Student: The target is the SUKH-4 immunity protein of a toxin-antitoxin system from Micromonosporaceae.

Target sequence: MADHGSVSGDETYVPAAFVAAHRWLPPTSYRADGLPLEVVSVSECLTDFHPHDRESAIVAPWHTSLDDAALAAGETCLAGPVHILGMSLPGSDAAGLLTLIERVFGQPRPILENLSSGVAPSVAGGLGFEVLGFDEGQFHSWLCYSLHRDAVVELGISPGEHGLLGTLAEARLVADMANRDRDSEDGFAGDCTWFPALISQYDRFPGL

Starting minibinder: MVSEEERREILEFLDDVIEEYEELKERKSPLYLNRGMSYNFFKLKRLFPGASEEYKNVIRNLNEDAAEMDLNS

Predicted starting complex, target first:
């Protein structure tokens, strides 16, 4: 069967957002066993812990288009490599997230335009899958809550290159686990609804 | 910029976070503490989006302390 080069031939993906972002370089004191030296995420939570100079990382806002994210990347003043990432959702997860956003806020967010379109983008440069949590308008990475350690123990699933999962099936199992942990008495999966997301990289600039 | 009332609320929130952290480090694993600080960091951002980096650093420092304990446990 195809490897990570085939991100899911049978699944339709709906674009959600594009972002100019830095790779996260976790210091040893923040890492759990099994994380790589570089982590790729579209979530601000990881970049907030490790801004370039201990200030908030300048992570471009979520954009509805690749062109806008690329423009934002070109305008940043920050030193270091800035990457153009895209986040896409399987159709059922996109529909679920759209419903959740509408119930929680009552007003559209910038990414609702993409989620409502139903048009899957051409997937270029697929890196793998992240498990994201939506919490009252914020998107968190499963790595922000160290849920990858639970995934190893409970599912035998480890993060791969860049901290991403290799298949949609693995990401869905982790998301299901995270949603169960959220509902437990001792859980710290935040008040999130967790779902799988395909992460793609579109840039060929320095550092890539 | 936050108002004086909002500043007071942030400081009360942070005092509660610190008190809980110190209590829990006697009873809970470093991983539990680390997750709690992540939760509190994002709660601060959600409740007080105007909070300056100084306030965020309070939680980052506790998170770093917990992460270091986790590596040494």
């Amino acid at each position: 069967m195809a490897d990570h080069g085939s991100v899911s031939g049978d699944e339709t993906y709906v674009p959600a957002a594009f972002v100019a972002a830095h790779r996260w370089l976790p210091p040893t004191s923040y890492r759990a066993d099994g994380l790589p030296l570089e982590v790729v995420s579209v979530s601000e939570c990881l970049t907030d812990f490790h801004p370039h100079d201990r200030e908030s990382a300048i992570v471009a806002p979520w954009h509805t288009s690749l062109d806008d994210a690329a423009l934002a990347a070109g305008e940043t003043c920050l030193a270091g490599p800035v990457h153009i990432l895209g986040m896409s959702l399987p159709g059922s997860d996109a529909a679920g997230l759209l419903t959740l956003i509408e119930r929680v806020f009552g007003q559209p967010r910038p990414i609702l335009e993409n989620l409502s379109s139903g048009v899957a983008p051409s997937v270029a440069g697929g890196l793998g899958f992240e498990v994201l949590g939506f919490d009252e308008g914020q998107f968190h990475s499963w790595l922000c809550y160290s849920l990858h350690r639970d995934a190893v123990v409970e599912l035998g699933i480890s993060p791969g290159e860049h901290g991403l999962l290799g298949t949609l099936a693995e990401a869905r199992l982790v998301a299901d686990m995270a949603n169960r942990d959220r509902d437990s008495e001792d859980g710290f999966a935040g008040d999130c609804t967790w779902f799988p997301a395909l992460i793609s990289q579109y840039d060929r600039f320095p550092g890539l | 910029m936050v108002s004086e009332e909002e500043r007071r609320e942030i400081l009360e929130f942070l005092d509660d976070v610190i008190e809980e952290y110190e209590e829990l480090k006697e009873r809970k694993s470093p991983l539990y503490l680390n997750r709690g600080m992540s939760y509190n960091f994002f709660k601060l951002k959600r409740l007080f989006p105007g909070a300056s980096e100084e306030y965020k650093n309070v939680i980052r420092n506790l998170n770093e302390d917990a992460a270091e304990m986790d590596l040494n446990s």

Tutor: Every structure and binding outcome here comes from computation, not from experiment.

Student: What does the binder mutation L71F do?

Tutor: Predicted affinity decreases. L71, on helix 3, rests against the target's S29, while the phenylalanine variant cannot be placed reliably. The larger, rigid ring may fit poorly beside that loop. The starting design remains the current lead.

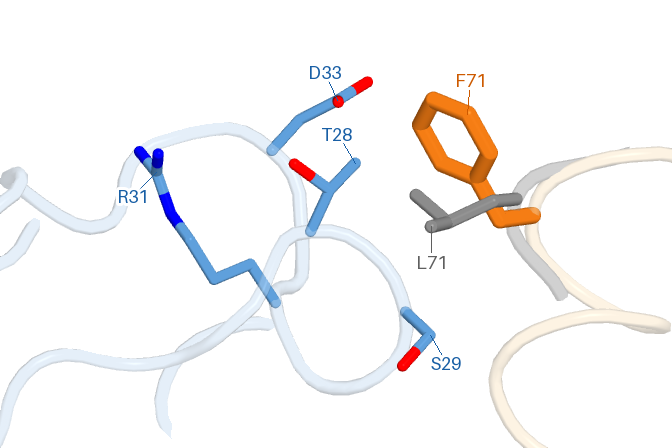
L71F is laid onto the earlier pose near target T28, S29, R31 and D33, with the old side chain gray, the new one orange and target residues blue. In every panel, a dashed line is a polar contact in that particular model; some don't hold up in repeat predictions, and the text doesn't count them.

Student: And N34R, on helix 2?

Tutor: The modelled interaction gets much stronger, and this becomes the current lead. N34 hydrogen-bonds to target S146. Arginine instead lies against target Y30 and forms a salt bridge with D33. Its reach and positive charge seem to outweigh both the lost bond and the like charge of the target's nearby R149.

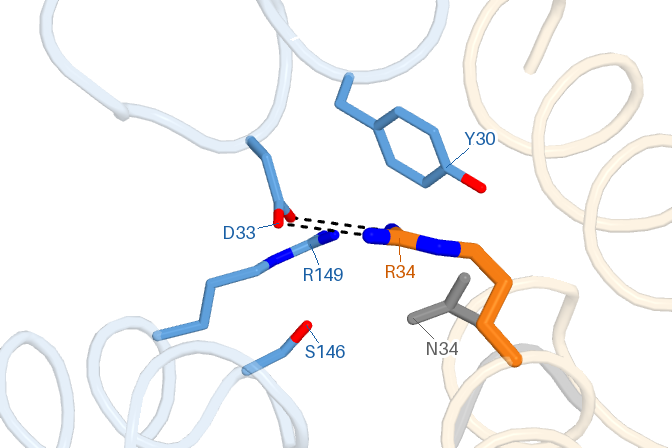
N34R is shown with target Y30, D33, S146 and R149.

Student: What happens with R46K?

Tutor: It is predicted to destabilize the complex severely, so R46 stays. This helix 2 arginine pairs with target D135, and with lysine the binder has no dependable pose. Since both are positive, arginine's longer reach and broad hydrogen-bonding tip probably matter.

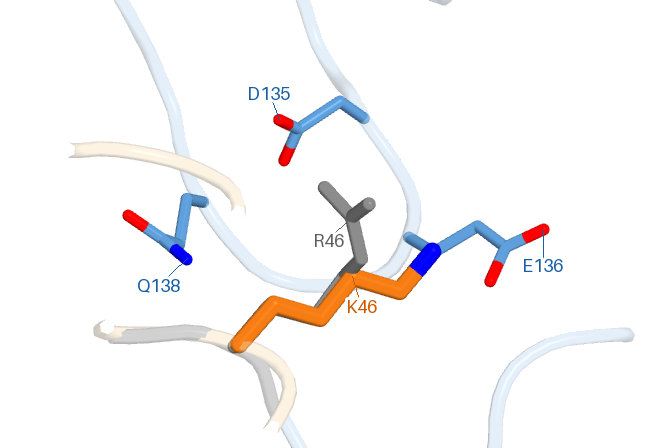
R46K is overlaid on the earlier pose beside target D135, E136 and Q138.

Student: How about Y39L together with L71V?

Tutor: Predicted affinity decreases sharply, and neither is kept. In the current lead, Y39 on helix 2 grazes target Y145, G190 and D191, while L71 touches target S29 and A32. The variant's placement is uncertain. Both side chains shrink and may lose reach, but this step cannot separate their effects.

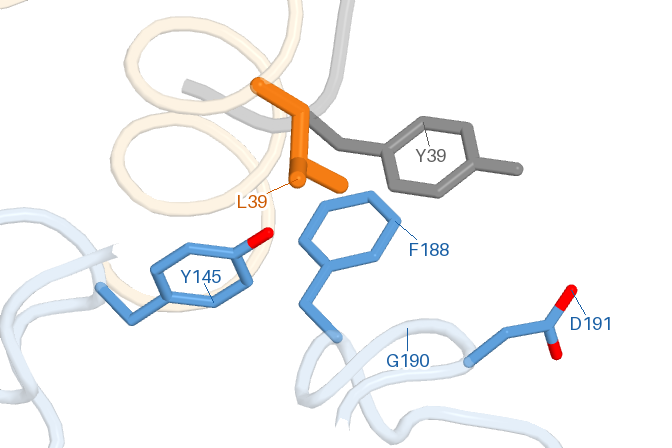
Y39L appears with target Y145, F188, G190 and D191.

Student: What does M37I do on helix 2?

Tutor: The modelled interaction gets weaker, so M37 stays. Isoleucine sits against target F49, which methionine only brushes, but hydrogen bonds disappear from binder R35 to the target's S146 backbone and from the binder's F42 backbone to target Q138. Branching close to the main chain may nudge the helix out of position.

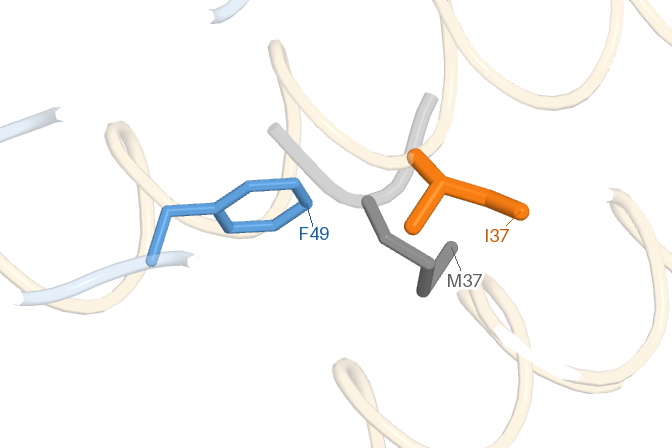
M37I is drawn beside target F49.

Student: And R60Y, on helix 3?

Tutor: It is predicted to be damaging and is dropped. R60 hydrogen-bonds to the target's backbone at D48 and F49, forms a salt bridge with D48, and leans on F49 and P51. Tyrosine trades all that for contact with target H52, and binder S38 loses its packing too. A stiff aromatic ring apparently suits this spot poorly.

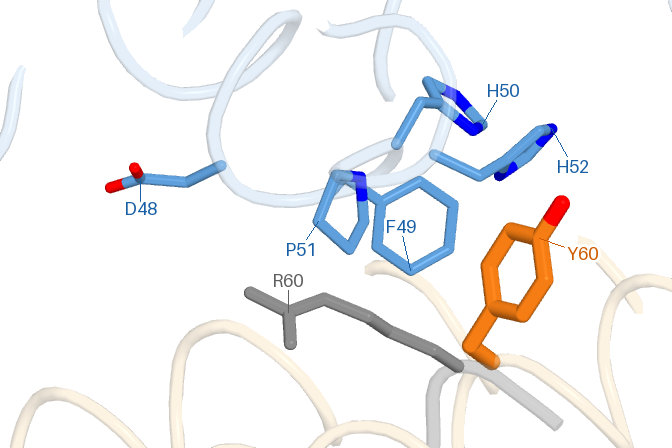
R60Y is shown with target D48, F49, H50, P51 and H52.

Student: What about N63R?

Tutor: Predicted affinity decreases greatly, so the current lead stands. N63, on helix 3, hydrogen-bonds to target Y30 and touches F49. Arginine leaves the binder without a trustworthy placement, perhaps because a long, charged side chain is hard to house among those rings.

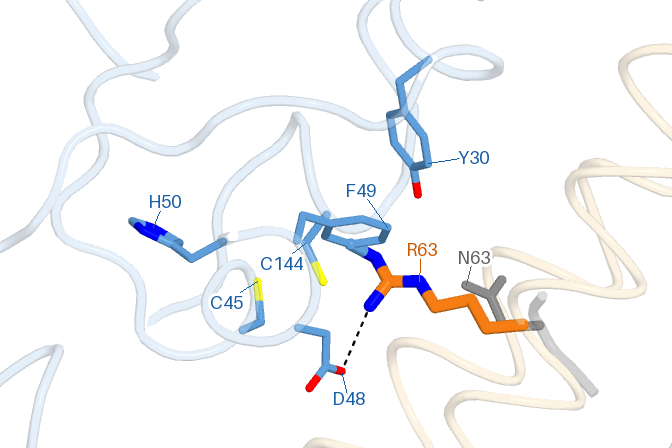
N63R appears with target residues including Y30, D48, F49 and H50.

Student: The next step combines G36M and S38H on helix 2. How does it fare?

Tutor: The pair is predicted to stabilize the complex, and both enter the current lead. G36 has no lasting target contact, whereas methionine just reaches target F188 and generally favors a helix more than glycine does. Histidine keeps serine's hydrogen bond to the target's C144 backbone and its contacts with F49 and Y145, adding packing against C144. This step alone cannot credit either mutation.

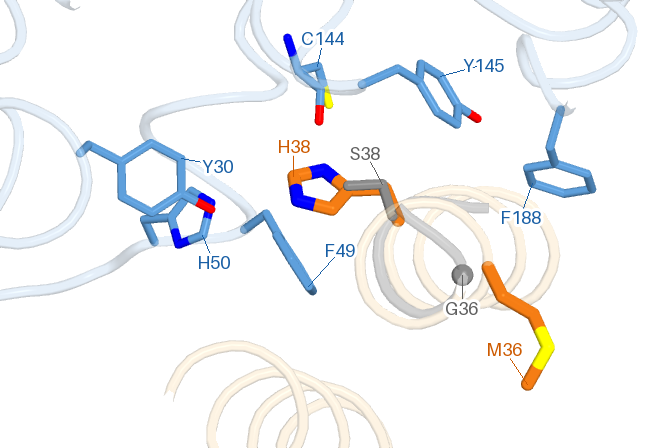
S38H and G36M are shown with target residues including F49, C144, Y145 and F188.

Student: What does R60I do?

Tutor: It is predicted to be tolerated, with essentially no change, so R60 is retained. Isoleucine loses the hydrogen bonds to the target's D48 and F49 backbone but still rests on F49 and P51. Tyrosine loses that packing as well, which suggests that a well-fitting nonpolar side chain can stand in for arginine.

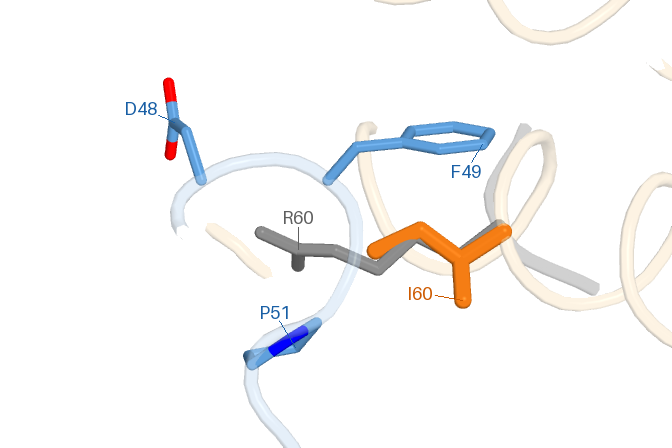
R60I is drawn with target D48, F49 and P51.

Student: And H38S, which puts serine back?

Tutor: Predicted affinity increases, making this the current lead. Serine keeps the bond to the target's C144 backbone and the contacts with F49 and Y145. Binder M36 now settles against target F188, and binder R34 and F42 regain target Y30 and Y145, respectively, although binder R60 loses target F49. The smaller residue may let helix 2 seat better. Only G36M now separates this design from the N34R variant, so methionine accounts for the predicted gain between them.

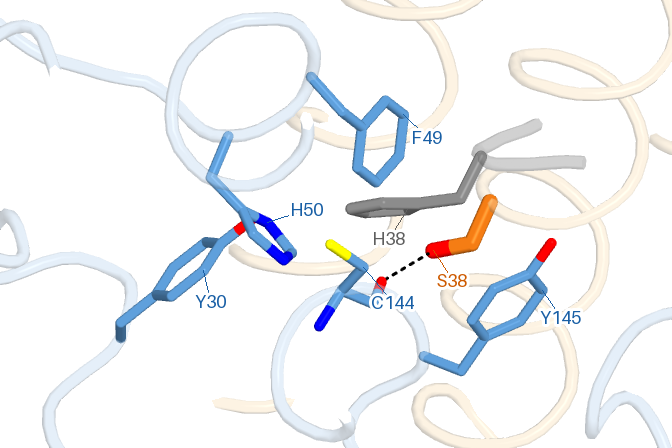
H38S appears with target Y30, F49, H50, C144 and Y145.

Student: What happens when K45T and R60V come together?

Tutor: They are predicted to be highly damaging, and neither is carried forward. K45, on helix 2, and R60 both form salt bridges with target D48, and K45 also hydrogen-bonds to target Q138. No convincing arrangement emerges for the variant. Removing both positive partners of D48 may be the cause, though neither mutation is tested alone.

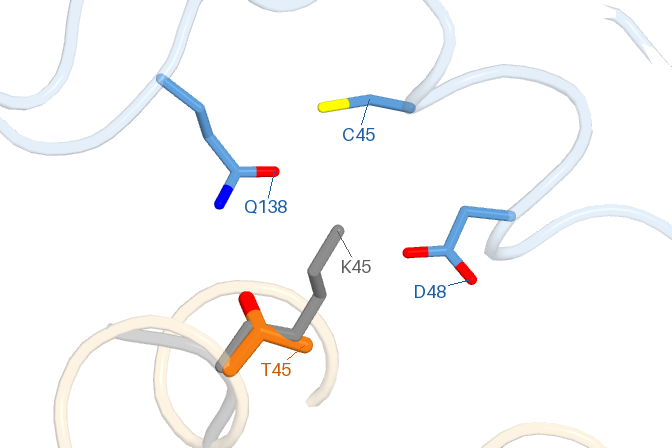
K45T is superimposed on the earlier pose near target C45, D48 and Q138.

Student: How does N63S compare?

Tutor: The modelled interaction gets weaker, so N63 stays. Serine still touches target F49 but loses the hydrogen bond to Y30, and binder R34 and A67 also come away from that tyrosine. Serine is polar, but probably too short to make the same link.

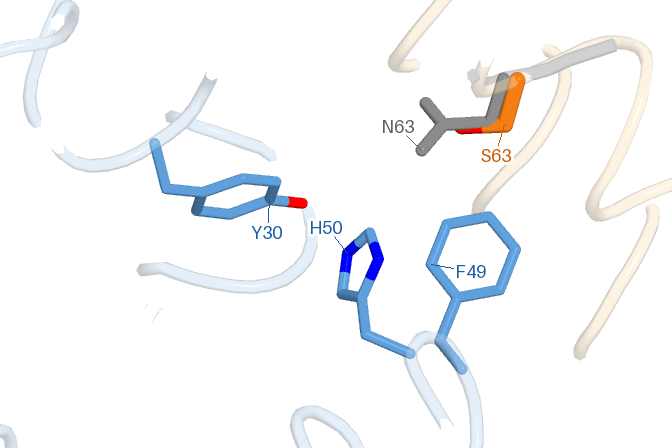
N63S is shown with target Y30, F49 and H50.

Student: And S38H with N63M?

Tutor: This pair is predicted to destabilize the complex greatly and is set aside. Methionine contacts target Y30 and F49 without asparagine's hydrogen bond. Histidine keeps the bond to the target's C144 backbone but exchanges packing against F49 for C45 and C144. Binder Y32 and M36 also lose target F188. Histidine already compares poorly with serine, so both mutations may contribute.

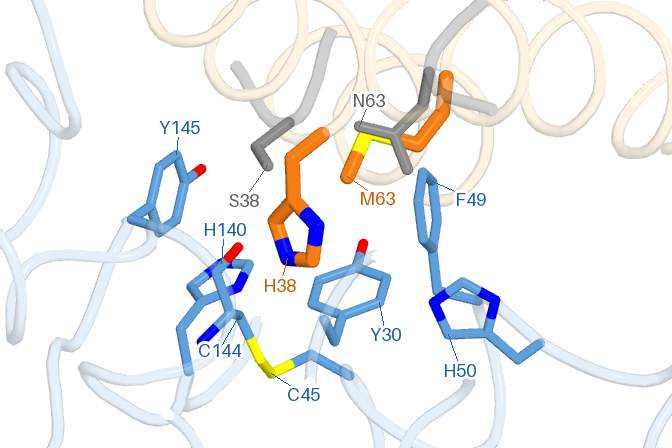
S38H and N63M appear with target residues including Y30, C45, F49, C144 and Y145.

Student: What about M36L?

Tutor: Predicted affinity decreases, and M36 is kept. Both side chains lie against target F188, so the local contact doesn't explain it. Elsewhere, binder Y39 gains a hydrogen bond to target D191, while binder E64 and A67 lose target P51 and Y30, respectively, hinting at a shift in how the binder sits.

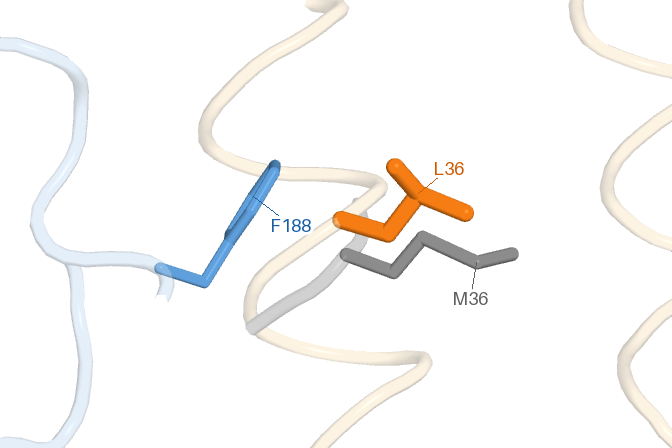
M36L is drawn beside target F188.

Student: What does Y39F do?

Tutor: It is predicted to be damaging, so Y39 stays. Tyrosine rests on target F188 and G190, and phenylalanine on F188 and D191. The hydroxyl may suit the polar surroundings of that aspartate, but it makes no hydrogen bond to the target in the current lead, so the reason is uncertain.

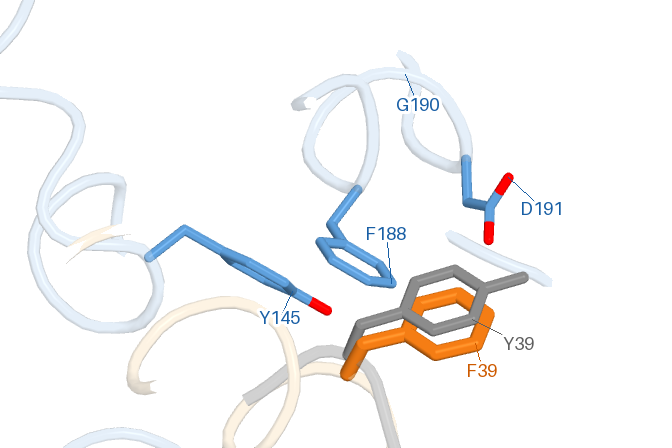
Y39F is shown with target Y145, F188, G190 and D191.

Student: And N63W with A67N, both on helix 3?

Tutor: The modelled interaction gets much weaker, and both are dropped. Tryptophan touches target Y30, F49 and H50 but lacks asparagine's hydrogen bond to Y30. A67 sits against that same tyrosine, whereas N67 only skims target S29. The added bulk may crowd this patch, though the blame cannot be divided.

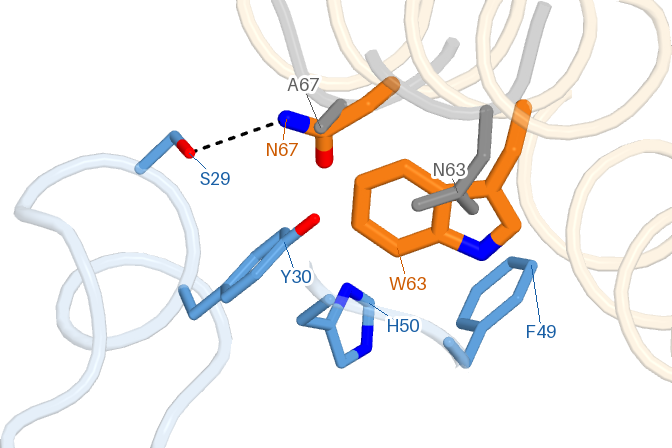
N63W and A67N appear with target S29, Y30, F49 and H50.

Student: Which design ranks highest overall?

Tutor: The one carrying N34R and G36M, whose predicted affinity is far above that of the starting design and whose interface is modelled with confidence.

Final sequence: MVSEEERREILEFLDDVIEEYEELKERKSPLYLRRMMSYNFFKLKRLFPGASEEYKNVIRNLNEDAAEMDLNS

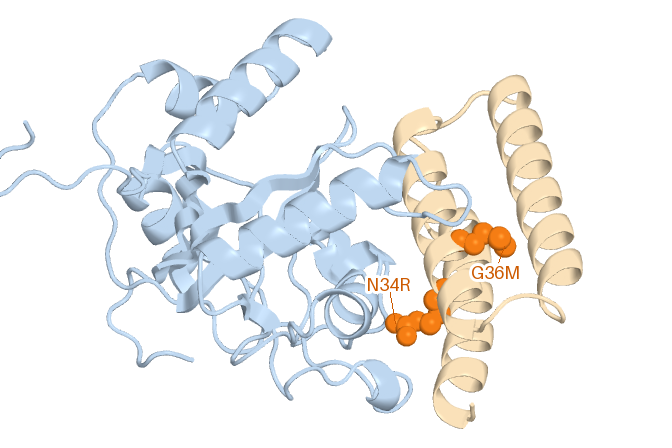
The whole final complex has the target in pale blue, the binder in pale orange, and the side chains changed by N34R and G36M as orange spheres.

Student: So what does this target want from a binder?

Tutor: The predictions favor a nonpolar center on helix 2, flanked by salt bridges. Binder M37, F41 and F42 gather around target F49, with F42 also reaching target C45, H140, C144 and Y145. Methionine at 36 and tyrosine at 39 cover target F188, and a small serine at 38 bonds to the target's C144 backbone.

Around that center, they favor long, positive side chains facing the target's aspartates: binder R34 with D33, R35 with D150, K45 and R60 with D48, and R46 with D135 and D191. On helix 3, asparagine at 63 is preferred, probably for its hydrogen bond to target Y30, with a small alanine at 67 alongside. Position 60 also accepts isoleucine.

The predictions argue against lysine at 46, glycine or leucine at 36, isoleucine at 37, histidine at 38, phenylalanine at 39 or 71, and tyrosine at 60. They also disfavor every tested replacement of N63, and the variant that removes both positive partners of target D48.